# Side-chain swaps in a nanobody against an Azospirillum OmpA family protein

The target was an OmpA family protein from Azospirillum, possibly a single domain of it: MELLTVLFDGTATALPEPAQTRLDTIAERMNANPQLRLQIRSYASGTPETAREARQLSLARALAVRERLGTAGIASTRVDIRAMGMEAAGGAPDRLDVEFLNQ

The starting nanobody, numbered sequentially rather than by an antibody scheme, was: QVKLQQSGGGLVQPGGSLRLSCAASESNLNVIQRGWYRQAPGNQRELVATITSGGILNYADSVKGRFTISRDNAKNTVYLQMNNLEPGDTAVYYCNLIDRLSRGVLLHYWGQGTQVTVSS

Computed backbone of the complex, before any changes:
């Protein structure tokens, strides 16, 4: 089983090209295996006073991934988004993780 | 496409030793870290030991002095030598590999798991 992690600088939401290329590969696998679903957990740094903004930023990051997968033919119902905002209790606070729910 | 194949677990008495192995199926990766994690029933998976590409070691407090992580890059294999085993070490052990596709883009791979049981 594999997990894709993308780290972001500052308030960036754009996916680097290597992440986009890897998502295309993931989409090829999903197109070949209709039962596969993905979960995206996304995070953004902030303070308690900016928690809403952090959640919104984390959502924007996850939506960028779903948009790329959609362009590659993956229905949004196969992609589960968890916009976690500041709830990165471990690991980098500005990141997202893409993981298969079942294989 | 990377597969991590684990071996070396089993049943051992308290005070005994085991050596776990984890071979990666591909050699042309930008591996930045190898590691071992464990999970006992009802618990979350926890870090046991990691080794970075630069040779930096990290151990959980509970295994320091008893466990040693090492690697053989020619065989694409990471090892965990476990000495002076205790019943609390009973768990399924998973090896881990982190491949860097580029700055800020990482792939994490996991082995299938190996049962270690420490019981008299």
């Amino acid at each position: 089983m594999e997990l894709l992690t993308v780290l972001f600088d500052g308030t960036a939401t754009a996916l680097p090209e290597p992440a986009q290329t890897r998502l295309d590969t993931i989409a090829e696998r999903m197109n070949a295996n209709p039962q596969l679903r993905l979960q995206i957990r996304s995070y953004a740094s902030g303070t308690p006073e900016t928690a809403r903004e952090a959640r919104q930023l984390s959502l924007a990051r996850a939506l960028a991934v779903r948009e790329r997968l959609g362009t590659a033919g993956i229905a949004s119902t196969r992609v589960d988004i968890r916009a976690m905002g500041m709830e990165a209790a471990g690991g980098a606070p500005d990141r997202l993780d893409v993981e298969f729910l079942n294989q | 496409q990377v597969k991590l194949q684990q071996s070396g677990g089993g049943l051992v008495q308290p005070g005994g030793s085991l050596r776990l192995s984890c071979a990666a199926s591909e050699s042309n990766l930008n591996v930045i870290q190898r590691g071992w994690y464990r999970q006992a029933p009802g618990n979350q998976r926890e870090l046991v030991a990691t080794i970075t590409s630069g040779g930096i070691l990290n151990y959980a407090d509970s295994v320091k002095g008893r466990f040693t992580i090492s690697r053989d890059n020619a065989k694409n294999t990471v090892y965990l030598q476990m000495n002076n085993l205790e019943p609390g070490d009973t768990a399924v052990y998973y090896c881990n590999l982190i491949d860097r596709l580029s700055r800020g883009v990482l792939l994490h791979y996991w082995g299938q798991g190996t049962q270690v049981t420490v019981s008299s």

All structures and binding effects described here were predicted by computation, and none was measured.

## The CDR3 strand and its flanks

The first mutant combined L101→D and L107→A in the binder's CDR3, and it was strongly disfavored by the calculation. In the parent, the starting design, both leucines lay against target R22, and L107 also touched target L4. The mutant could not be placed reliably. Aspartate and alanine both offer less nonpolar surface than leucine, so a loss of packing was a plausible cause.

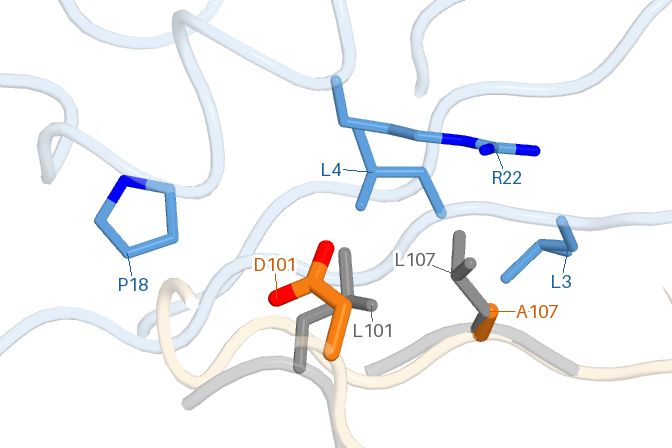
Binder L107→A and L101→D are laid onto the parent's pose near target L3, L4, P18 and R22, with old side chains gray, new ones orange and target residues blue. Here and below, any dashes link polar atoms that lie close in one sampled model; the description keeps to bonds found in a majority of the models.

With L101→Y and H108→V, predicted affinity was far lower than the parent's. Binder L101 had touched target R22, while H108 had paired its backbone with target L3, packed against that residue and hydrogen-bonded to target T5. No dependable pose emerged. Valine cannot form a side-chain hydrogen bond and tyrosine adds bulk, so either swap might have been responsible.

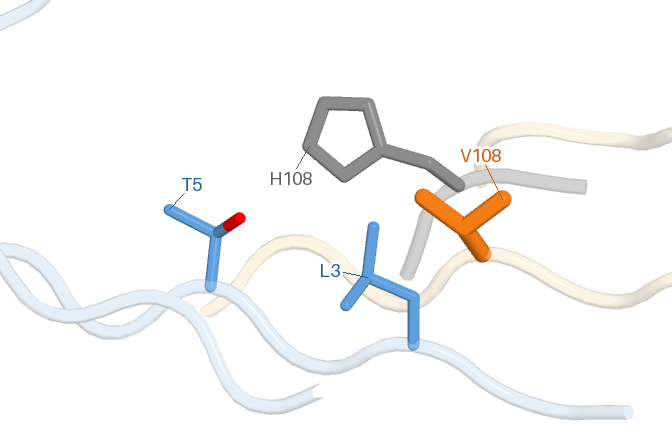
Binder H108→V is shown beside target L3 and T5.

The pair R103→K and L107→V was superior by the score, and this mutant became the parent. Binder position 103 had no lasting contact with the target as either residue. V107 stayed against target R22 but no longer reached L4, and binder W110 gained packing against target M1. A compact nonpolar side chain apparently sufficed at 107, though the gain could not be assigned to either swap.

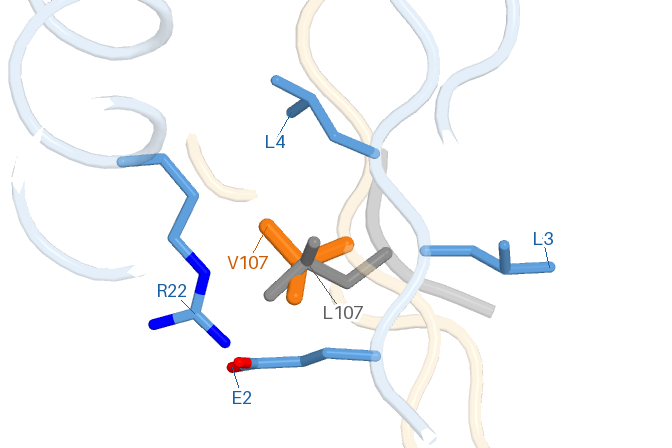
Binder L107→V is shown with target E2, L3, L4 and R22.

Introducing L106→R and H108→A into the new parent lowered predicted affinity sharply. Binder L106 and H108 had formed backbone hydrogen bonds with target T5 and L3, respectively, as neighboring β-strands do, and had packed against the same residues. The mutant's placement was uncertain. Alanine would remove the ring and its hydrogen bond to target T5, and it is a poor strand former, which may have loosened the pairing.

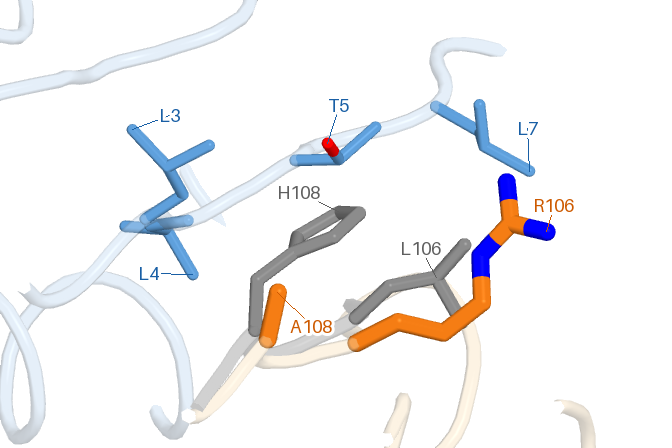
Binder L106→R and H108→A are overlaid on the parent's pose by target L3, L4, T5 and L7.

The mutant carrying L101→N and Y109→H was far inferior by the score. In this parent, binder L101 rested on target P18, and Y109 lay against target E2 and R22, with a hydrogen bond to the arginine. Both replacements were more polar, and histidine has a shorter reach than tyrosine. Those contacts may have suffered, but there was no trustworthy pose to confirm it.

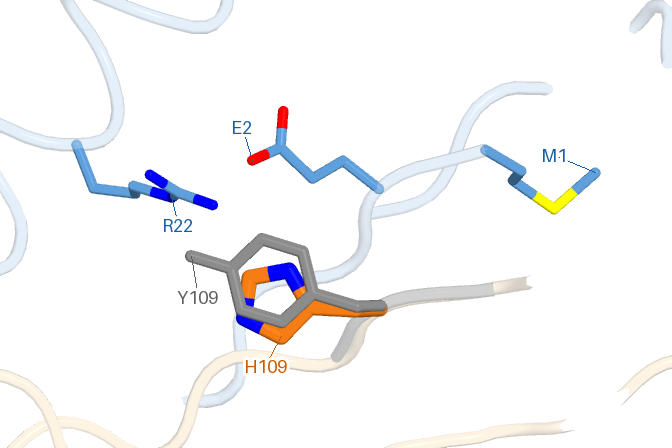
Binder Y109→H is laid onto the parent's pose near target M1, E2 and R22.

Next came L106→V with Y109→R, which the calculation heavily disfavored. The model gave no clear binding mode. Valine might have altered the packing that binder L106 made against target T5. Arginine at 109 could in principle pair with target E2, but it also replaced an aromatic ring with a positive charge near target R22, a possible source of repulsion.

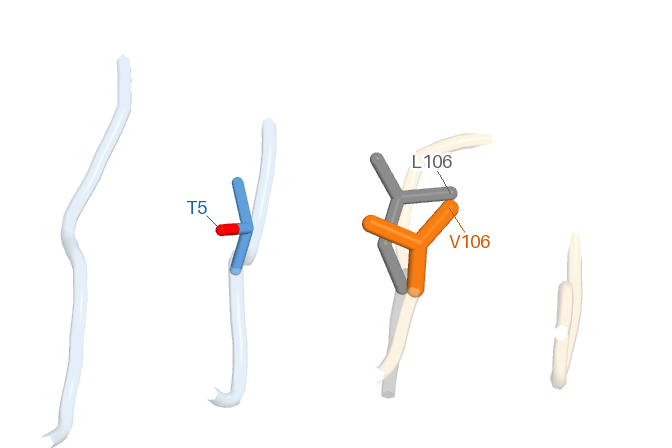
Binder L106→V is shown next to target T5.

## The ends of the strand pairing, at target L7 and L3

For L101→D together with G104→I, predicted affinity was lower. Binder D101 exchanged leucine's contact with target P18 for a salt bridge to R22. I104 kept the backbone hydrogen bond to target L7 and added packing against L7 and P16, while binder V105 shifted from target P16 to P18. The new contacts thus brought no net benefit, perhaps because isoleucine displaced its neighbor or because an exposed salt bridge poorly repaid the lost packing.

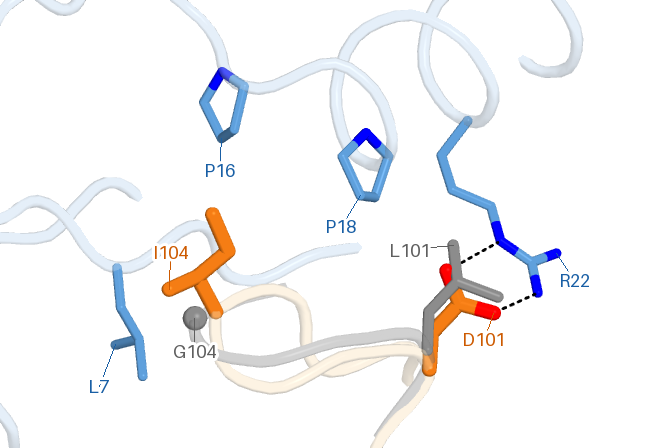
Binder G104→I and L101→D are shown with target L7, P16, P18 and R22.

The calculation was next applied to G104→A with H108→F and favored this mutant, which became the parent. Binder A104 retained the backbone bond to target L7 and now packed against it too. F108 gave up histidine's hydrogen bond to target T5, but spread its packing across target E2, L3 and L4, kept the L3 pairing and bonded through its backbone to R22. Binder V105 took over from S102 in touching target P18. Broader coverage of the target strand probably helped, although neither swap was tested alone.

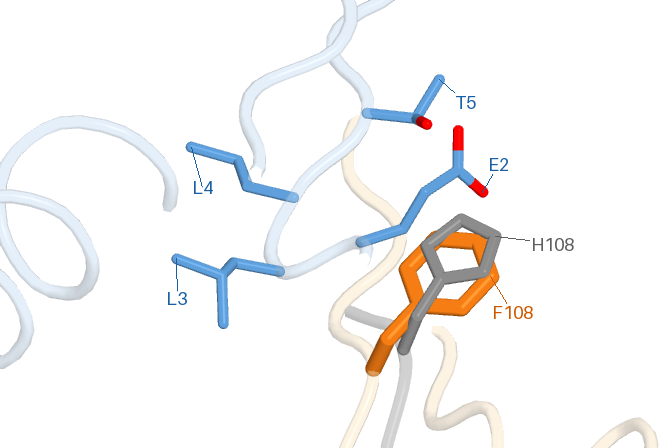
Binder H108→F is shown against target E2, L3, L4 and T5.

Combining A104→L with the reversion F108→H gave a mutant inferior by the score. Binder L104 reached target P16 as well as L7. H108 recovered the hydrogen bond to target T5 but lost the contacts with E2, L4 and R22. Binder Y109 regained its E2 packing and R22 hydrogen bond, whereas L101 left target P18 and W110 lost a bond to the target's E2 backbone. The result was consistent with broad packing at 108 mattering more than the T5 bond, though bulk at 104 may also have cost something.

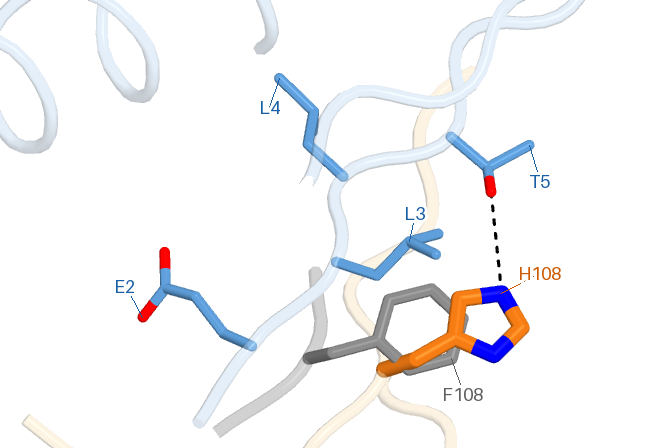
Binder F108→H is shown beside target E2, L3, L4 and T5.

## Along target T5 and the helix at P18 and R22

Swapping in L106→K and V107→L lowered predicted affinity. Binder K106 preserved the backbone bond to target T5 and added packing there, and L107 touched target R22 as valine had. The losses appeared at binder V105, which parted from target P18 and A19. One or both longer side chains may have nudged the loop away from that helix.

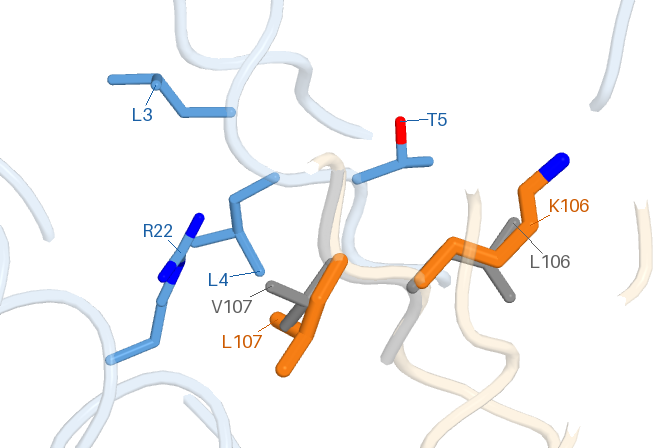
Binder L106→K and V107→L are shown with target L3, L4, T5 and R22.

The mutant with L101→I and F108→Y was about level with the parent by the score and was not carried forward. Binder I101 met target P18 just as leucine had. Y108 kept the packing across target E2, L3 and L4 and the L3 pairing, gaining a hydrogen bond to T5 while losing the one to R22. Either six-membered aromatic ring seemed to suit this site.

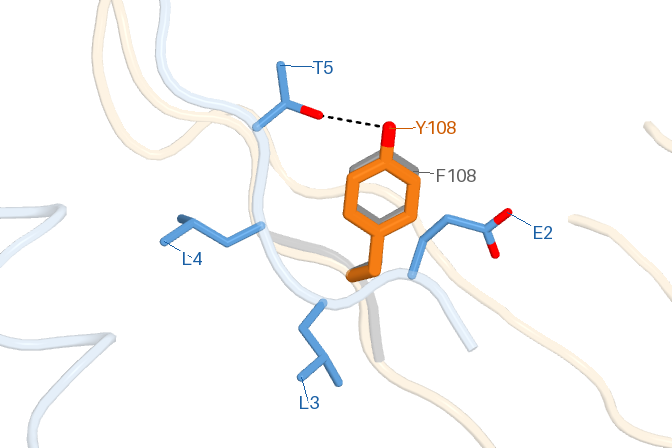
Binder F108→Y is shown against target E2, L3, L4 and T5.

With T52→S in CDR2 and L101→P in CDR3, predicted affinity was higher, and both swaps passed into the parent. Binder residue 52 made no persistent target contact before or after, and P101 still rested on target P18. Elsewhere, binder Q1 gained packing against target T25, as did Y109 against target R22. Proline restricts the backbone and may have steadied the loop, but the local contacts did not explain the gain, and serine could have contributed indirectly.

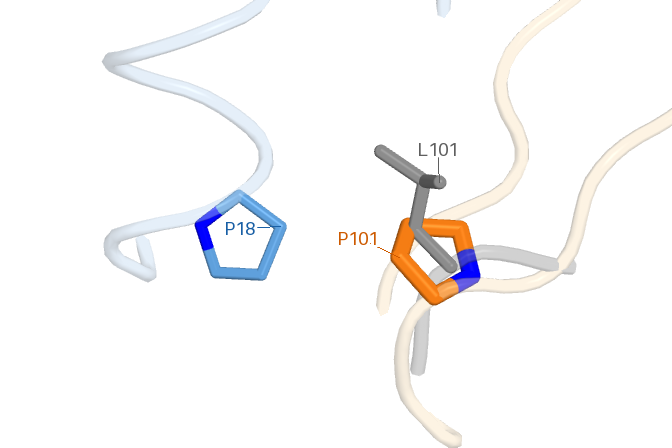
Binder L101→P is shown next to target P18.

## CDR3 side chains across the target strand

The combination of A104→T and F108→H was strongly disfavored by the calculation. Both binder positions kept their backbone pairing, but T104 packed against target P16 instead of L7, and H108 touched only target L3. Binder Q1, P101 and V105 lost their respective contacts with target T25, P18 and P16. New contacts from binder S102, Y109 and W110 evidently did not compensate.

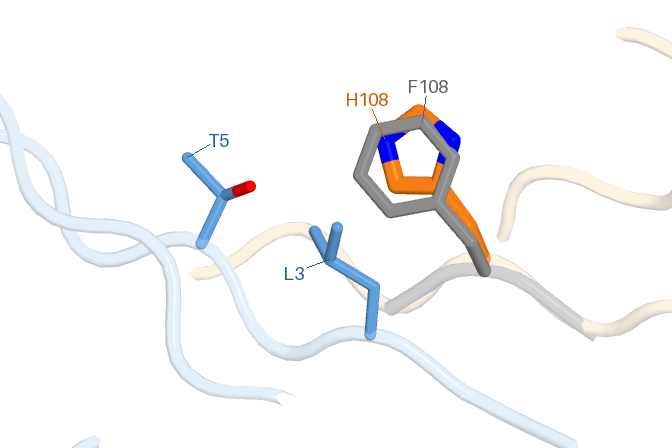
Binder F108→H is shown near target L3 and T5, with the parent laid onto the mutant's pose.

L106→F paired with F108→L proved far inferior by the score. Binder F106 added packing against target T5 and L7, whereas L108 retained only its backbone bond to target L3. Binder P101, V105 and Y109 also came away from target P18, P16 and R22, respectively. An aromatic ring at 106 apparently could not stand in for the one at 108, even though leucine kept that position nonpolar.

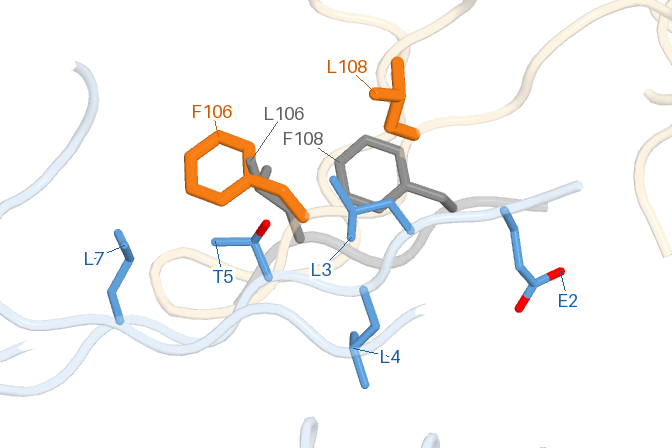
Binder F108→L and L106→F are shown with target E2, L3, L4, T5 and L7.

After L106→S and F108→T, predicted affinity was much lower. The backbone bonds to target T5 and L3 survived, but neither small polar side chain packed against the target. Binder Q1, P101 and V105 lost contacts, while S102, A104 and Y109 gained others. This suggested that strand pairing set the register but needed side-chain packing to support it.

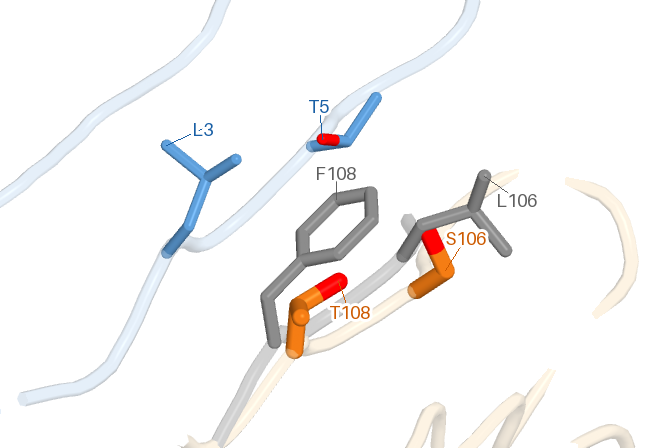
Binder F108→T and L106→S are shown by target L3 and T5, with the parent laid onto the mutant's pose.

The mutant bearing V105→N and F108→Y was disfavored by a wide margin in the calculation. It had no reliable pose. In the parent, binder V105 sat against target P16, P18 and A19, a nonpolar patch with little to offer an amide. Since tyrosine at 108 had been tolerated earlier, asparagine was the likelier cause, although that comparison came from a different background.

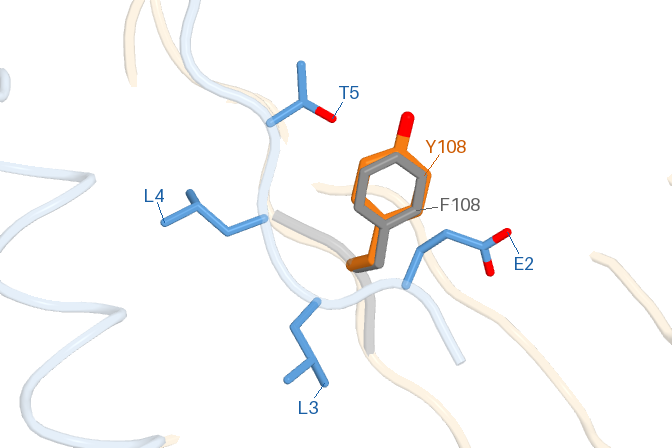
Binder F108→Y is overlaid on the parent's pose beside target E2, L3, L4 and T5.

L106→H with V107→I left predicted affinity far lower than the parent's. Binder L106 had paired with target T5, and V107 had leaned on target R22. The mutant's position was too uncertain for contacts to explain the drop. A more polar residue at 106 and extra bulk at 107 were both candidates, as in the earlier lysine and leucine mutant.

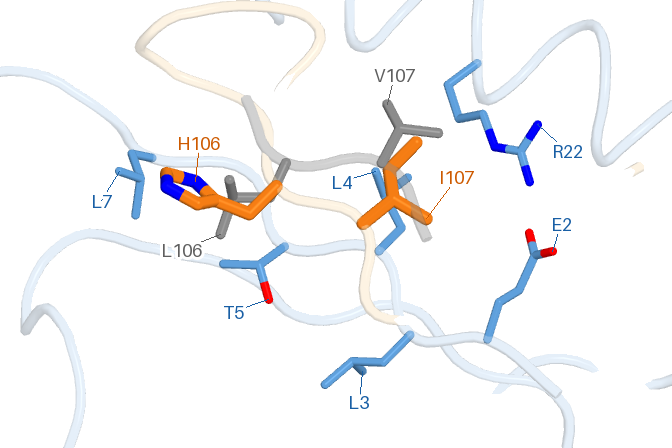
Binder L106→H and V107→I are shown with target E2, L3, L4, T5, L7 and R22.

## The whole interface

The best design carried T52→S, L101→P, R103→K, G104→A, L107→V and H108→F. Its predicted affinity was far higher than the starting design's, and its interface was modelled with confidence.

Its sequence was: QVKLQQSGGGLVQPGGSLRLSCAASESNLNVIQRGWYRQAPGNQRELVATISSGGILNYADSVKGRFTISRDNAKNTVYLQMNNLEPGDTAVYYCNLIDRPSKAVLVFYWGQGTQVTVSS

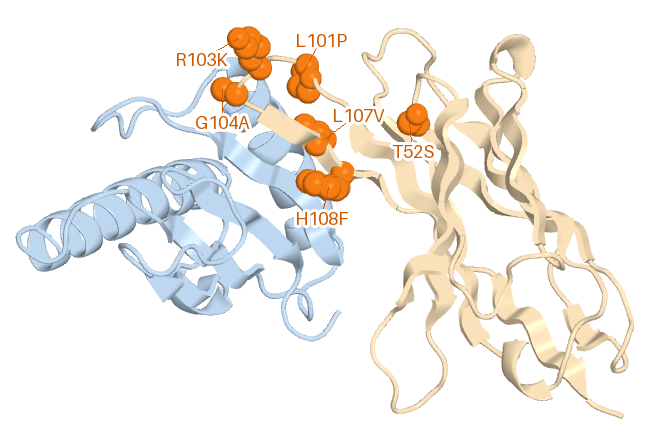
The final complex is shown with the target pale blue, the binder pale orange and the side chains that differ from the start as orange spheres.

The predictions favored a CDR3 that ran alongside the target strand, with binder residues 104, 106 and 108 bonded backbone to backbone with target L7, T5 and L3. Binder P101 and V105 covered the patch around target P18, and V107 and Y109 lay against target R22. The framework contributed too: W110 and R45 met target M1 and E2, with R45 forming a salt bridge to E2 and a hydrogen bond to target Q103, and binder Q1 touched target T25.

The preferred binder side chains were phenylalanine, or possibly tyrosine, at 108, a small alanine at 104, compact nonpolar valines at 105 and 107, leucine at 106, tyrosine at 109 and proline at 101. The calculations argued against non-aromatic residues or a return to histidine at 108, larger residues at 104, asparagine at 105, and the tested replacements at 106 and 109. Because every mutant carried paired swaps, these preferences remained inferences. Added contacts, even a salt bridge, often failed to raise predicted affinity when existing packing was lost with them.